Mutating a nanobody against a DUF4325 domain-containing protein

The target was a DUF4325 domain-containing protein from an Oxalobacteraceae bacterium, possibly just one domain of the full protein.

Target sequence: MKPSLRTPNEIGIRFLGSRDRARELRHQVEKMLAESGEVTLDFSDIQVGQSFVDELVGVLLLVRGPGVLEQLIFKSCAPNVRAAIEFVVADRYDEYVRTRAH

Its site consisted mostly of helices, with a short stretch of strand and a loop, and mixed hydrophobic side chains with charged ones. The binder was a nanobody, numbered here sequentially along the chain and not by an antibody scheme.

Starting design: QVQLQESGGGLVQPGGSLRLSCAASGRTFSDNSMSWFRQAPGKEREFVAVAPAGGVRAFYADSVQGRFTVSRDDAKNTVYLQMNSLKPEDTAVYYCAISEWENGRISFPYWGQGTQVTVSS

Computed backbone of the complex, before any changes:
């Protein structure tokens, strides 16, 4: 089995989910987006919960708008991680539209 | 033009059952996850269930685990939510949503208009 290799625009998701750790990673992702315009989030090493995904991805969507999704690649997601991403994106996109439609 | 239409909501007594349907049109979604959400008045929207594509095991919110079952009929482009042992706290507007994945990217979900479920004695 070959070890995974990550490029400078990839970040590994290695911790079971506190929002504090997700917030730290989100700030790192924001810096990487400014530098490269595209970031790969690699979930191969851990399982994460919905609140972790929300702080990492959901807050990005609310702050930067839905277009940020074109700058994110989700790699190696287990089925439960994929489901969490789908929920967070759907919920926060809906929130973004509602808060901008007033 | 993609459209999602929920149906099957209504008034039911506690302990009762309802089956919701969400029919998609505009294109085929057999390769997409199909999800259910709900929102009670004055509360935040919450996840209920997801039916992933490709026979992947369904995932449920803790509050409905063991009572609700999500299923899909890809030939009809439709996802279902079987709700058993309904409680007053299940009262909400129920929405379906579809997320789309391509090459590791997720595109914006399609969102239904909702169907009301009311559980009262």

All structures and effects were computed from models of the interface, and none was measured at the bench. In the starting model, the binder's CDR3 ran along the target's strand at I73 and F74 and across the helical surface around E86 and A90. In the binder's framework, F37 and F47 lay against the target's F87, and R45 formed a salt bridge with the target's D94. Each round was compared with the baseline, the best design up to that point.

Round 1 tested R57S in CDR2, where the arginine had no steady contact with the target. The mutation was predicted to be helpful and entered the baseline. Serine made no steady contact either, so the contacts did not explain the gain.

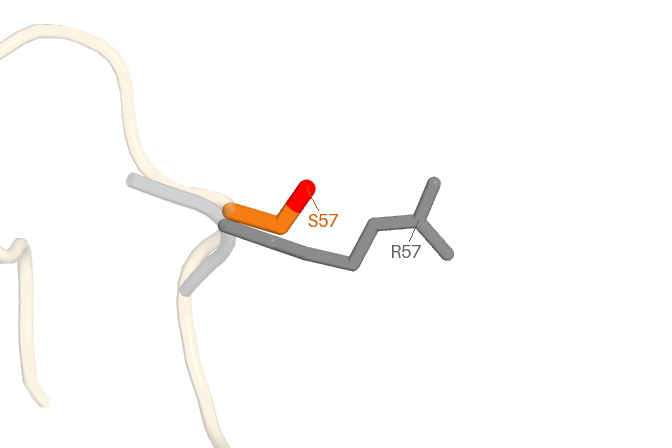
R57S, with no target residue near enough to draw; close-ups show the old side chain in gray, the new one in orange and target residues in blue. In every panel, a dashed line is a polar contact in that particular model; the text counts only contacts that most of the models share.

Round 2 made W101Y in CDR3. The tryptophan had packed against the target's F74, R82, I85 and E86 and hydrogen-bonded to E86. This design came out behind in the prediction. Tyrosine still touched R82 and bonded to the backbone of F74, but the other packing and the bond to E86 were gone. The binder's F37 also lost the target's A90, and its F108 lost P66 and L69. A single ring probably could not fill the space between strand and helix as the indole had.

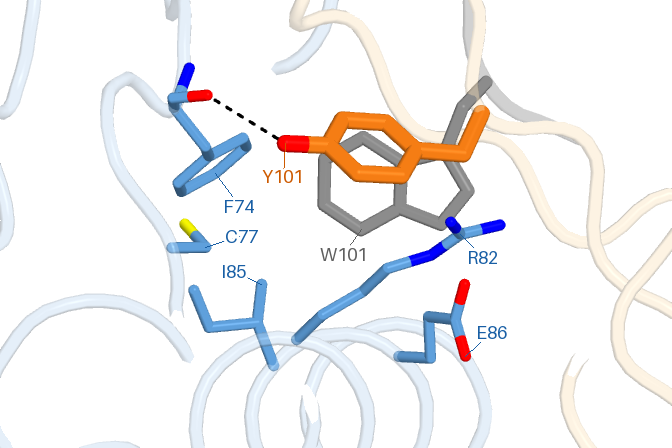
W101Y beside the target's F74, R82, I85 and E86.

In round 3, G104F put a large side chain on a CDR3 glycine whose backbone hydrogen-bonded to that of the target's F74. The prediction marked it as harmful. The backbone bond survived and the ring found no steady packing partner, which left the loss without a clear cause. An exposed hydrophobic ring may simply have been a poor match for this spot.

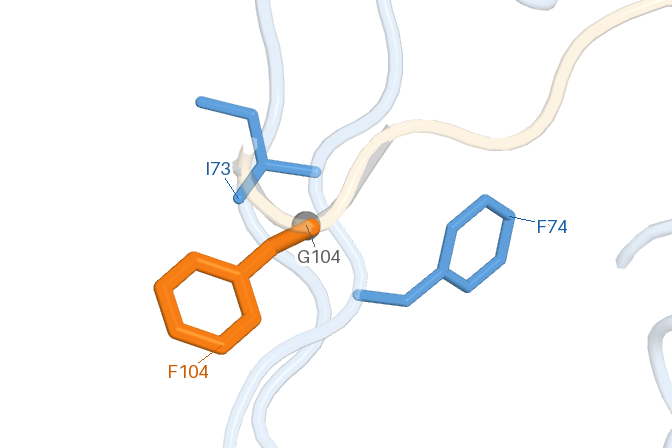
G104F next to the target's I73 and F74.

Round 4 moved one residue along, with R105H. The arginine had formed a salt bridge with the target's E38, bonded to the backbone of E70 and rested on I73. Histidine came out behind in the prediction. It bonded to the backbones of L69 and L72 and touched E70 and I73, while the binder's F108 lost P66 and L69. Being shorter and mostly uncharged, it made no salt bridge, which was the likely cost.

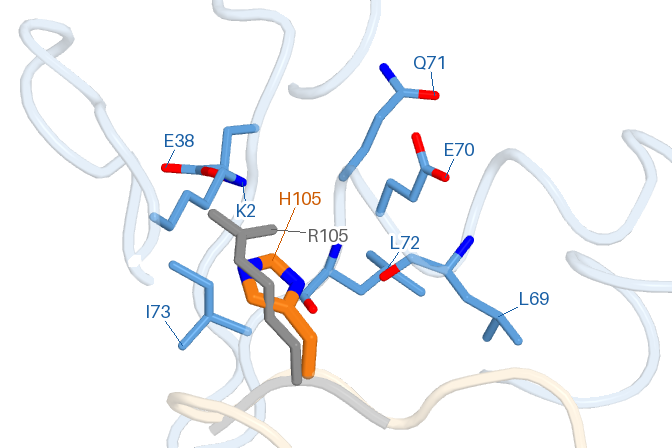
R105H among the target's E38, L69, E70, L72 and I73.

Round 5 tried W101R, replacing the tryptophan that lay against the target's F74, R82, I85 and E86. This was predicted to be very harmful. The model could no longer place the binder with confidence, so there were no new contacts to read. Arginine might in principle pair with E86, but it lacks a broad aromatic face and would bring positive charge near R82.

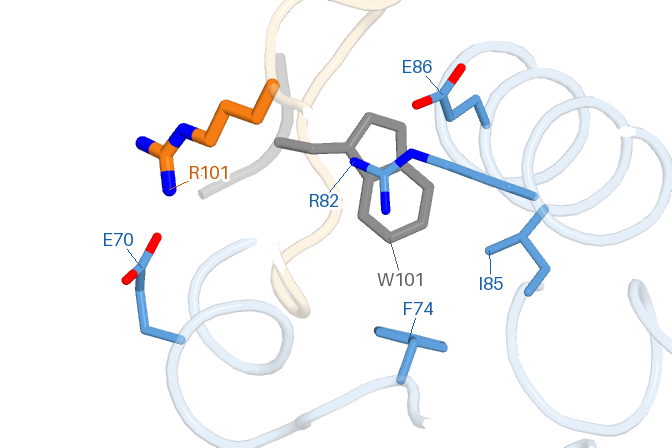
W101R with the target's F74, R82, I85 and E86.

The mutation in round 6 was V56E in CDR2, where valine had touched the target's P79. It fell behind the baseline in the prediction. Glutamate found no steady partner, and the binder's F108 again lost P66 and L69. A charged group that favors water was probably a poor substitute for a small nonpolar contact with a proline ring.

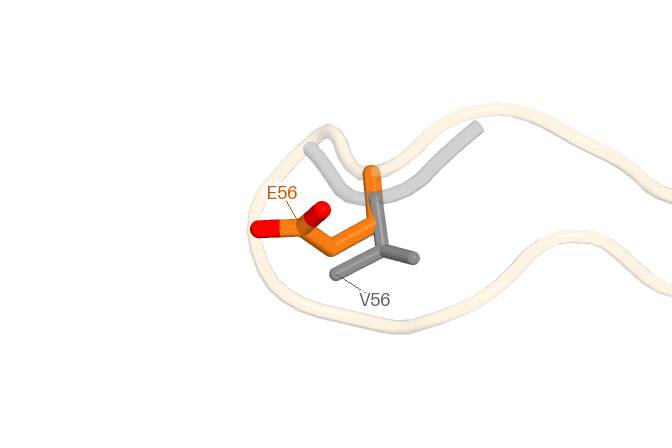
V56E, with the old binder overlaid on the new pose and no target residue close enough to show.

Round 7 tested R105Y, at the arginine that reached the target's E38, E70 backbone and I73. Tyrosine was predicted to be harmful. It hydrogen-bonded to E38 and packed against E38, E70, L72 and I73, yet this wider packing did not make up for what it replaced. Like histidine, it gave up the salt bridge, suggesting that this acidic edge preferred a long, positively charged partner.

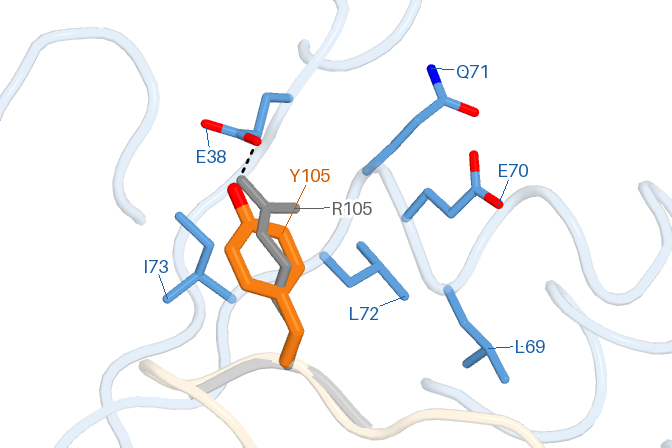
R105Y near the target's E38, E70, L72 and I73.

In round 8, I106Q changed a CDR3 isoleucine nestled against the target's F74, I85, E86 and V89. The design came out behind in the prediction. Glutamine touched only E86. The binder's S99 gained a hydrogen bond to E86, but its F108 came away from P66, L69 and Y93. The polar amide seemed ill suited to a patch made largely of hydrophobic side chains.

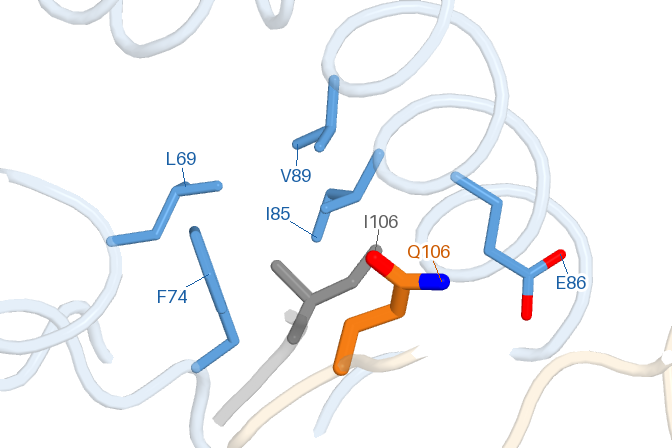
I106Q facing the target's F74, I85, E86 and V89.

Round 9 made S33D in CDR1, where serine had hydrogen-bonded to the target's E86. It came out ahead in the prediction and joined R57S in the baseline. Aspartate formed a salt bridge with the target's R82 and lay against E86. In the binder's framework, R45 gained packing on F87 and a salt bridge with D91, and F47 reached A83. The pairing with R82, perhaps aided by these framework contacts, appeared to outweigh the repulsion from nearby E86.

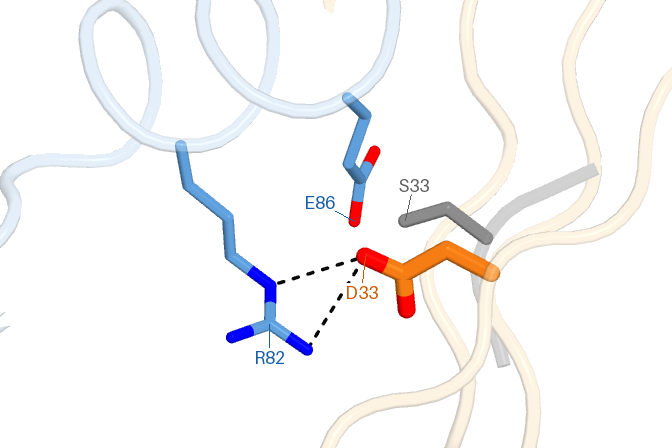
S33D with the target's R82 and E86.

Round 10 followed with D33M, replacing the aspartate that paired with the target's R82 and sat against E86. The prediction put it far behind, and no reliable binding pose emerged. Methionine is longer and nonpolar, so it could offer neither the salt bridge of aspartate nor a hydrogen bond like that of serine, and it may have crowded this charged spot.

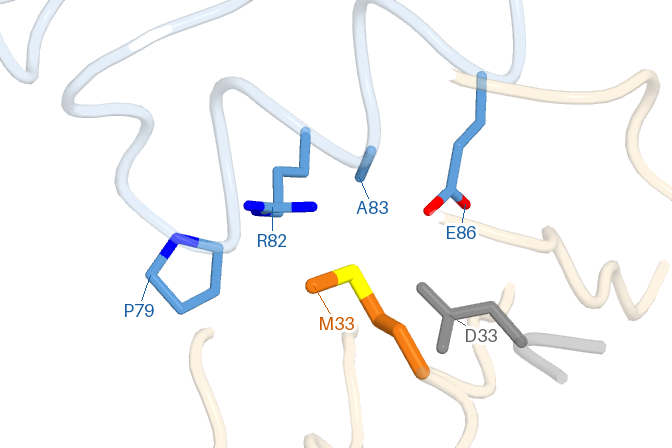
D33M near the target's P79, R82, A83 and E86.

In round 11, F59L shrank a CDR2 side chain that had rested on the target's N80 and A83. The mutation was predicted to be harmless but brought no gain, so the baseline kept phenylalanine. Leucine touched P79 instead, apparently trading one modest contact for another. The binder's F108 lost P66 and L69 here too, which suggested that those losses alone did not account for the earlier declines.

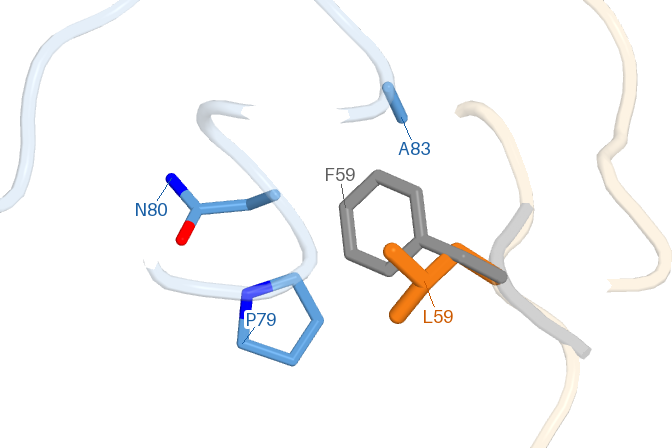
F59L beside the target's P79, N80 and A83.

Round 12 tried D33Q, at the aspartate next to the target's R82 and E86. Glutamine was predicted to be strongly harmful. It hydrogen-bonded to E86 but made no salt bridge with R82. The binder's F59 lost A83, and its R45 moved away from the like-charged R98 of the target. Since serine had also bonded to E86 and was not charged either, the extra length of glutamine may have mattered as well, as with methionine.

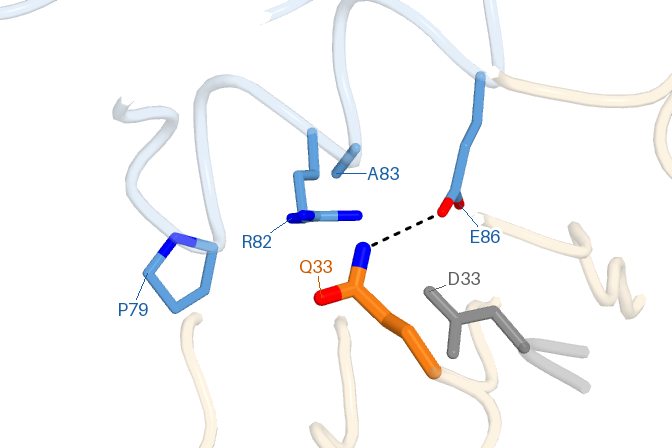
D33Q with the target's P79, R82, A83 and E86.

Round 13 tested S107A in CDR3, where serine only grazed the target's L69 and V89. It came out level in the prediction and was not kept. Alanine brushed the same residues just as lightly, so the hydroxyl had probably contributed little to the interface.

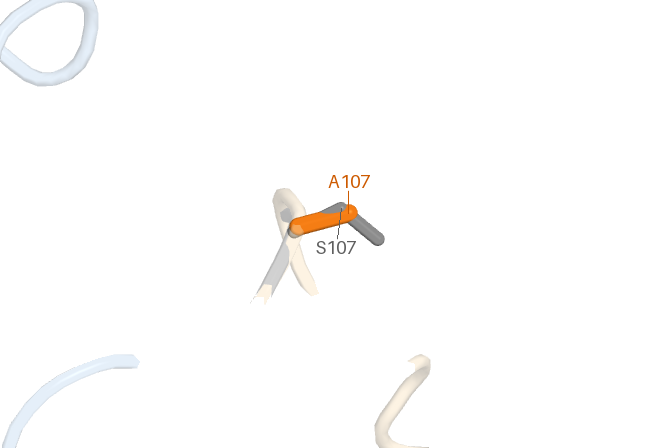
S107A, with no target residue within drawing distance.

In round 14, S99R lengthened a CDR3 residue that had sat against the target's E86. The design came out far behind in the prediction, and its position on the target became uncertain. An arginine next to a glutamate can look attractive, but there was probably too little room for it, and the target's R82 was nearby to repel it.

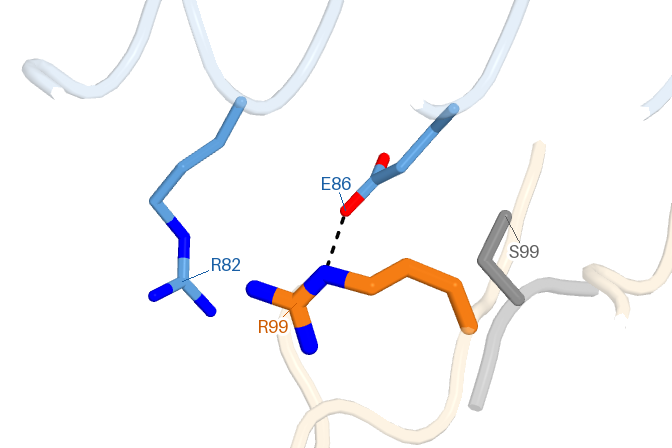
S99R near the target's R82 and E86.

Round 15 made G104R, at the glycine bonded through its backbone to the target's F74. This mutation was predicted to be harmless, with no real advantage, and glycine stayed in the baseline. Arginine preserved the backbone bond and added packing on the target's I73. The position could evidently take a large side chain, so the trouble with phenylalanine may have come from its rigid, hydrophobic ring more than from size alone.

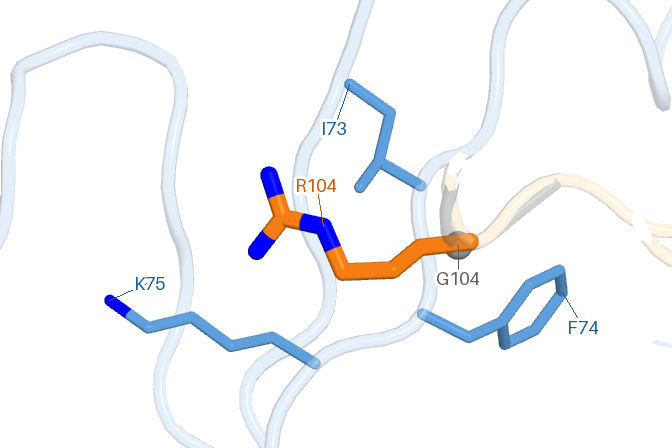
G104R alongside the target's I73, F74 and K75.

Round 16 tested I106F, at the isoleucine packed against the target's F74, I85, E86 and V89. Phenylalanine was predicted to be harmful. It kept I85, E86 and V89 but lost F74, and the binder shifted. The binder's E44 reached the target's V97, and its F47 touched A90 and made a backbone hydrogen bond to D94. Meanwhile its D33 lost the salt bridge with R82, and its F37 and R45 left F87. Taken with the glutamine result, this suggested that the patch needed the right shape as well as hydrophobicity.

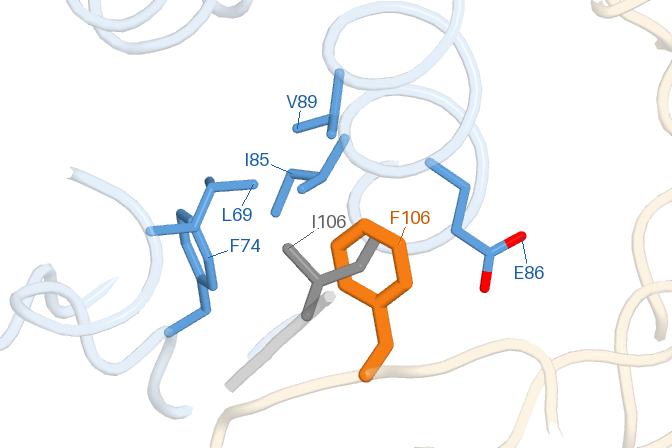
I106F against the target's F74, I85, E86 and V89.

In round 17, F108P replaced a CDR3 phenylalanine that had lain on the target's P66, L69 and Y93. Proline came out ahead in the prediction and was carried into the baseline. It kept L69 and Y93 and gave up P66, so added packing at this position was not the explanation. Next to the binder's P109, a second proline may have stiffened the loop in a shape that suited the target.

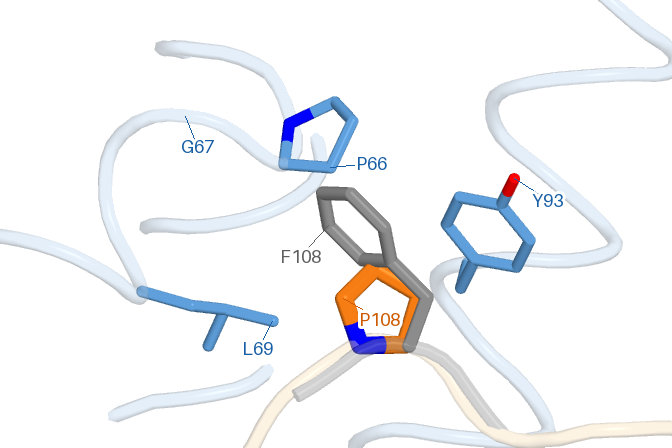
F108P with the target's P66, L69 and Y93.

The best design overall carried R57S, S33D and F108P, and came out far ahead of the starting design in the prediction, with a confidently modelled interface.

Final design: QVQLQESGGGLVQPGGSLRLSCAASGRTFSDNDMSWFRQAPGKEREFVAVAPAGGVSAFYADSVQGRFTVSRDDAKNTVYLQMNSLKPEDTAVYYCAISEWENGRISPPYWGQGTQVTVSS

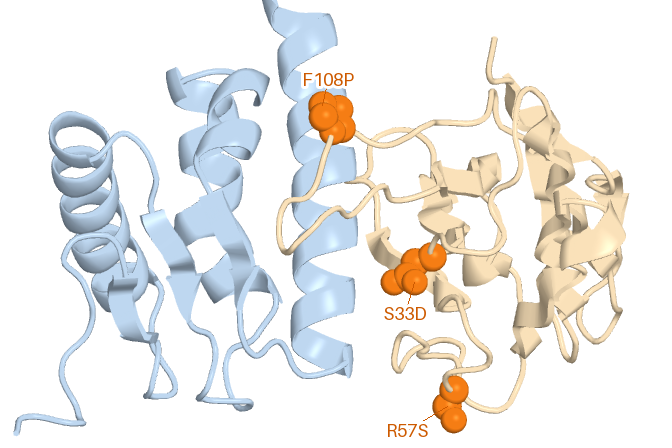
The whole final complex, with the target in pale blue, the binder in pale orange and the side chains that differ from the start as orange spheres.

For this target, the predictions favored a closely fitted CDR3 over the patch formed by the target's F74, I85, E86 and V89, with tryptophan at binder position 101 and the branched, hydrophobic isoleucine at 106. Beside these, they favored a backbone hydrogen bond from binder position 104 to the target's F74, a long positive side chain at 105 to reach its E38, and a compact proline at 108 against its L69 and Y93. Near the target's R82 and E86, short side chains fared best, with aspartate at binder position 33 and serine at 99. The binder's F37, R45, F47 and W111 covered the target's F87, A90 and D94 in the final model, though they were never varied.

The predictions tolerated leucine at binder position 59, arginine at 104 and alanine at 107, and preferred serine to arginine at 57 for no evident reason. They argued against long side chains at 33 and 99, a smaller ring or a positive charge at 101, a polar or bulkier residue at 106, losing the charge at 105, phenylalanine at 104 and glutamate at 56.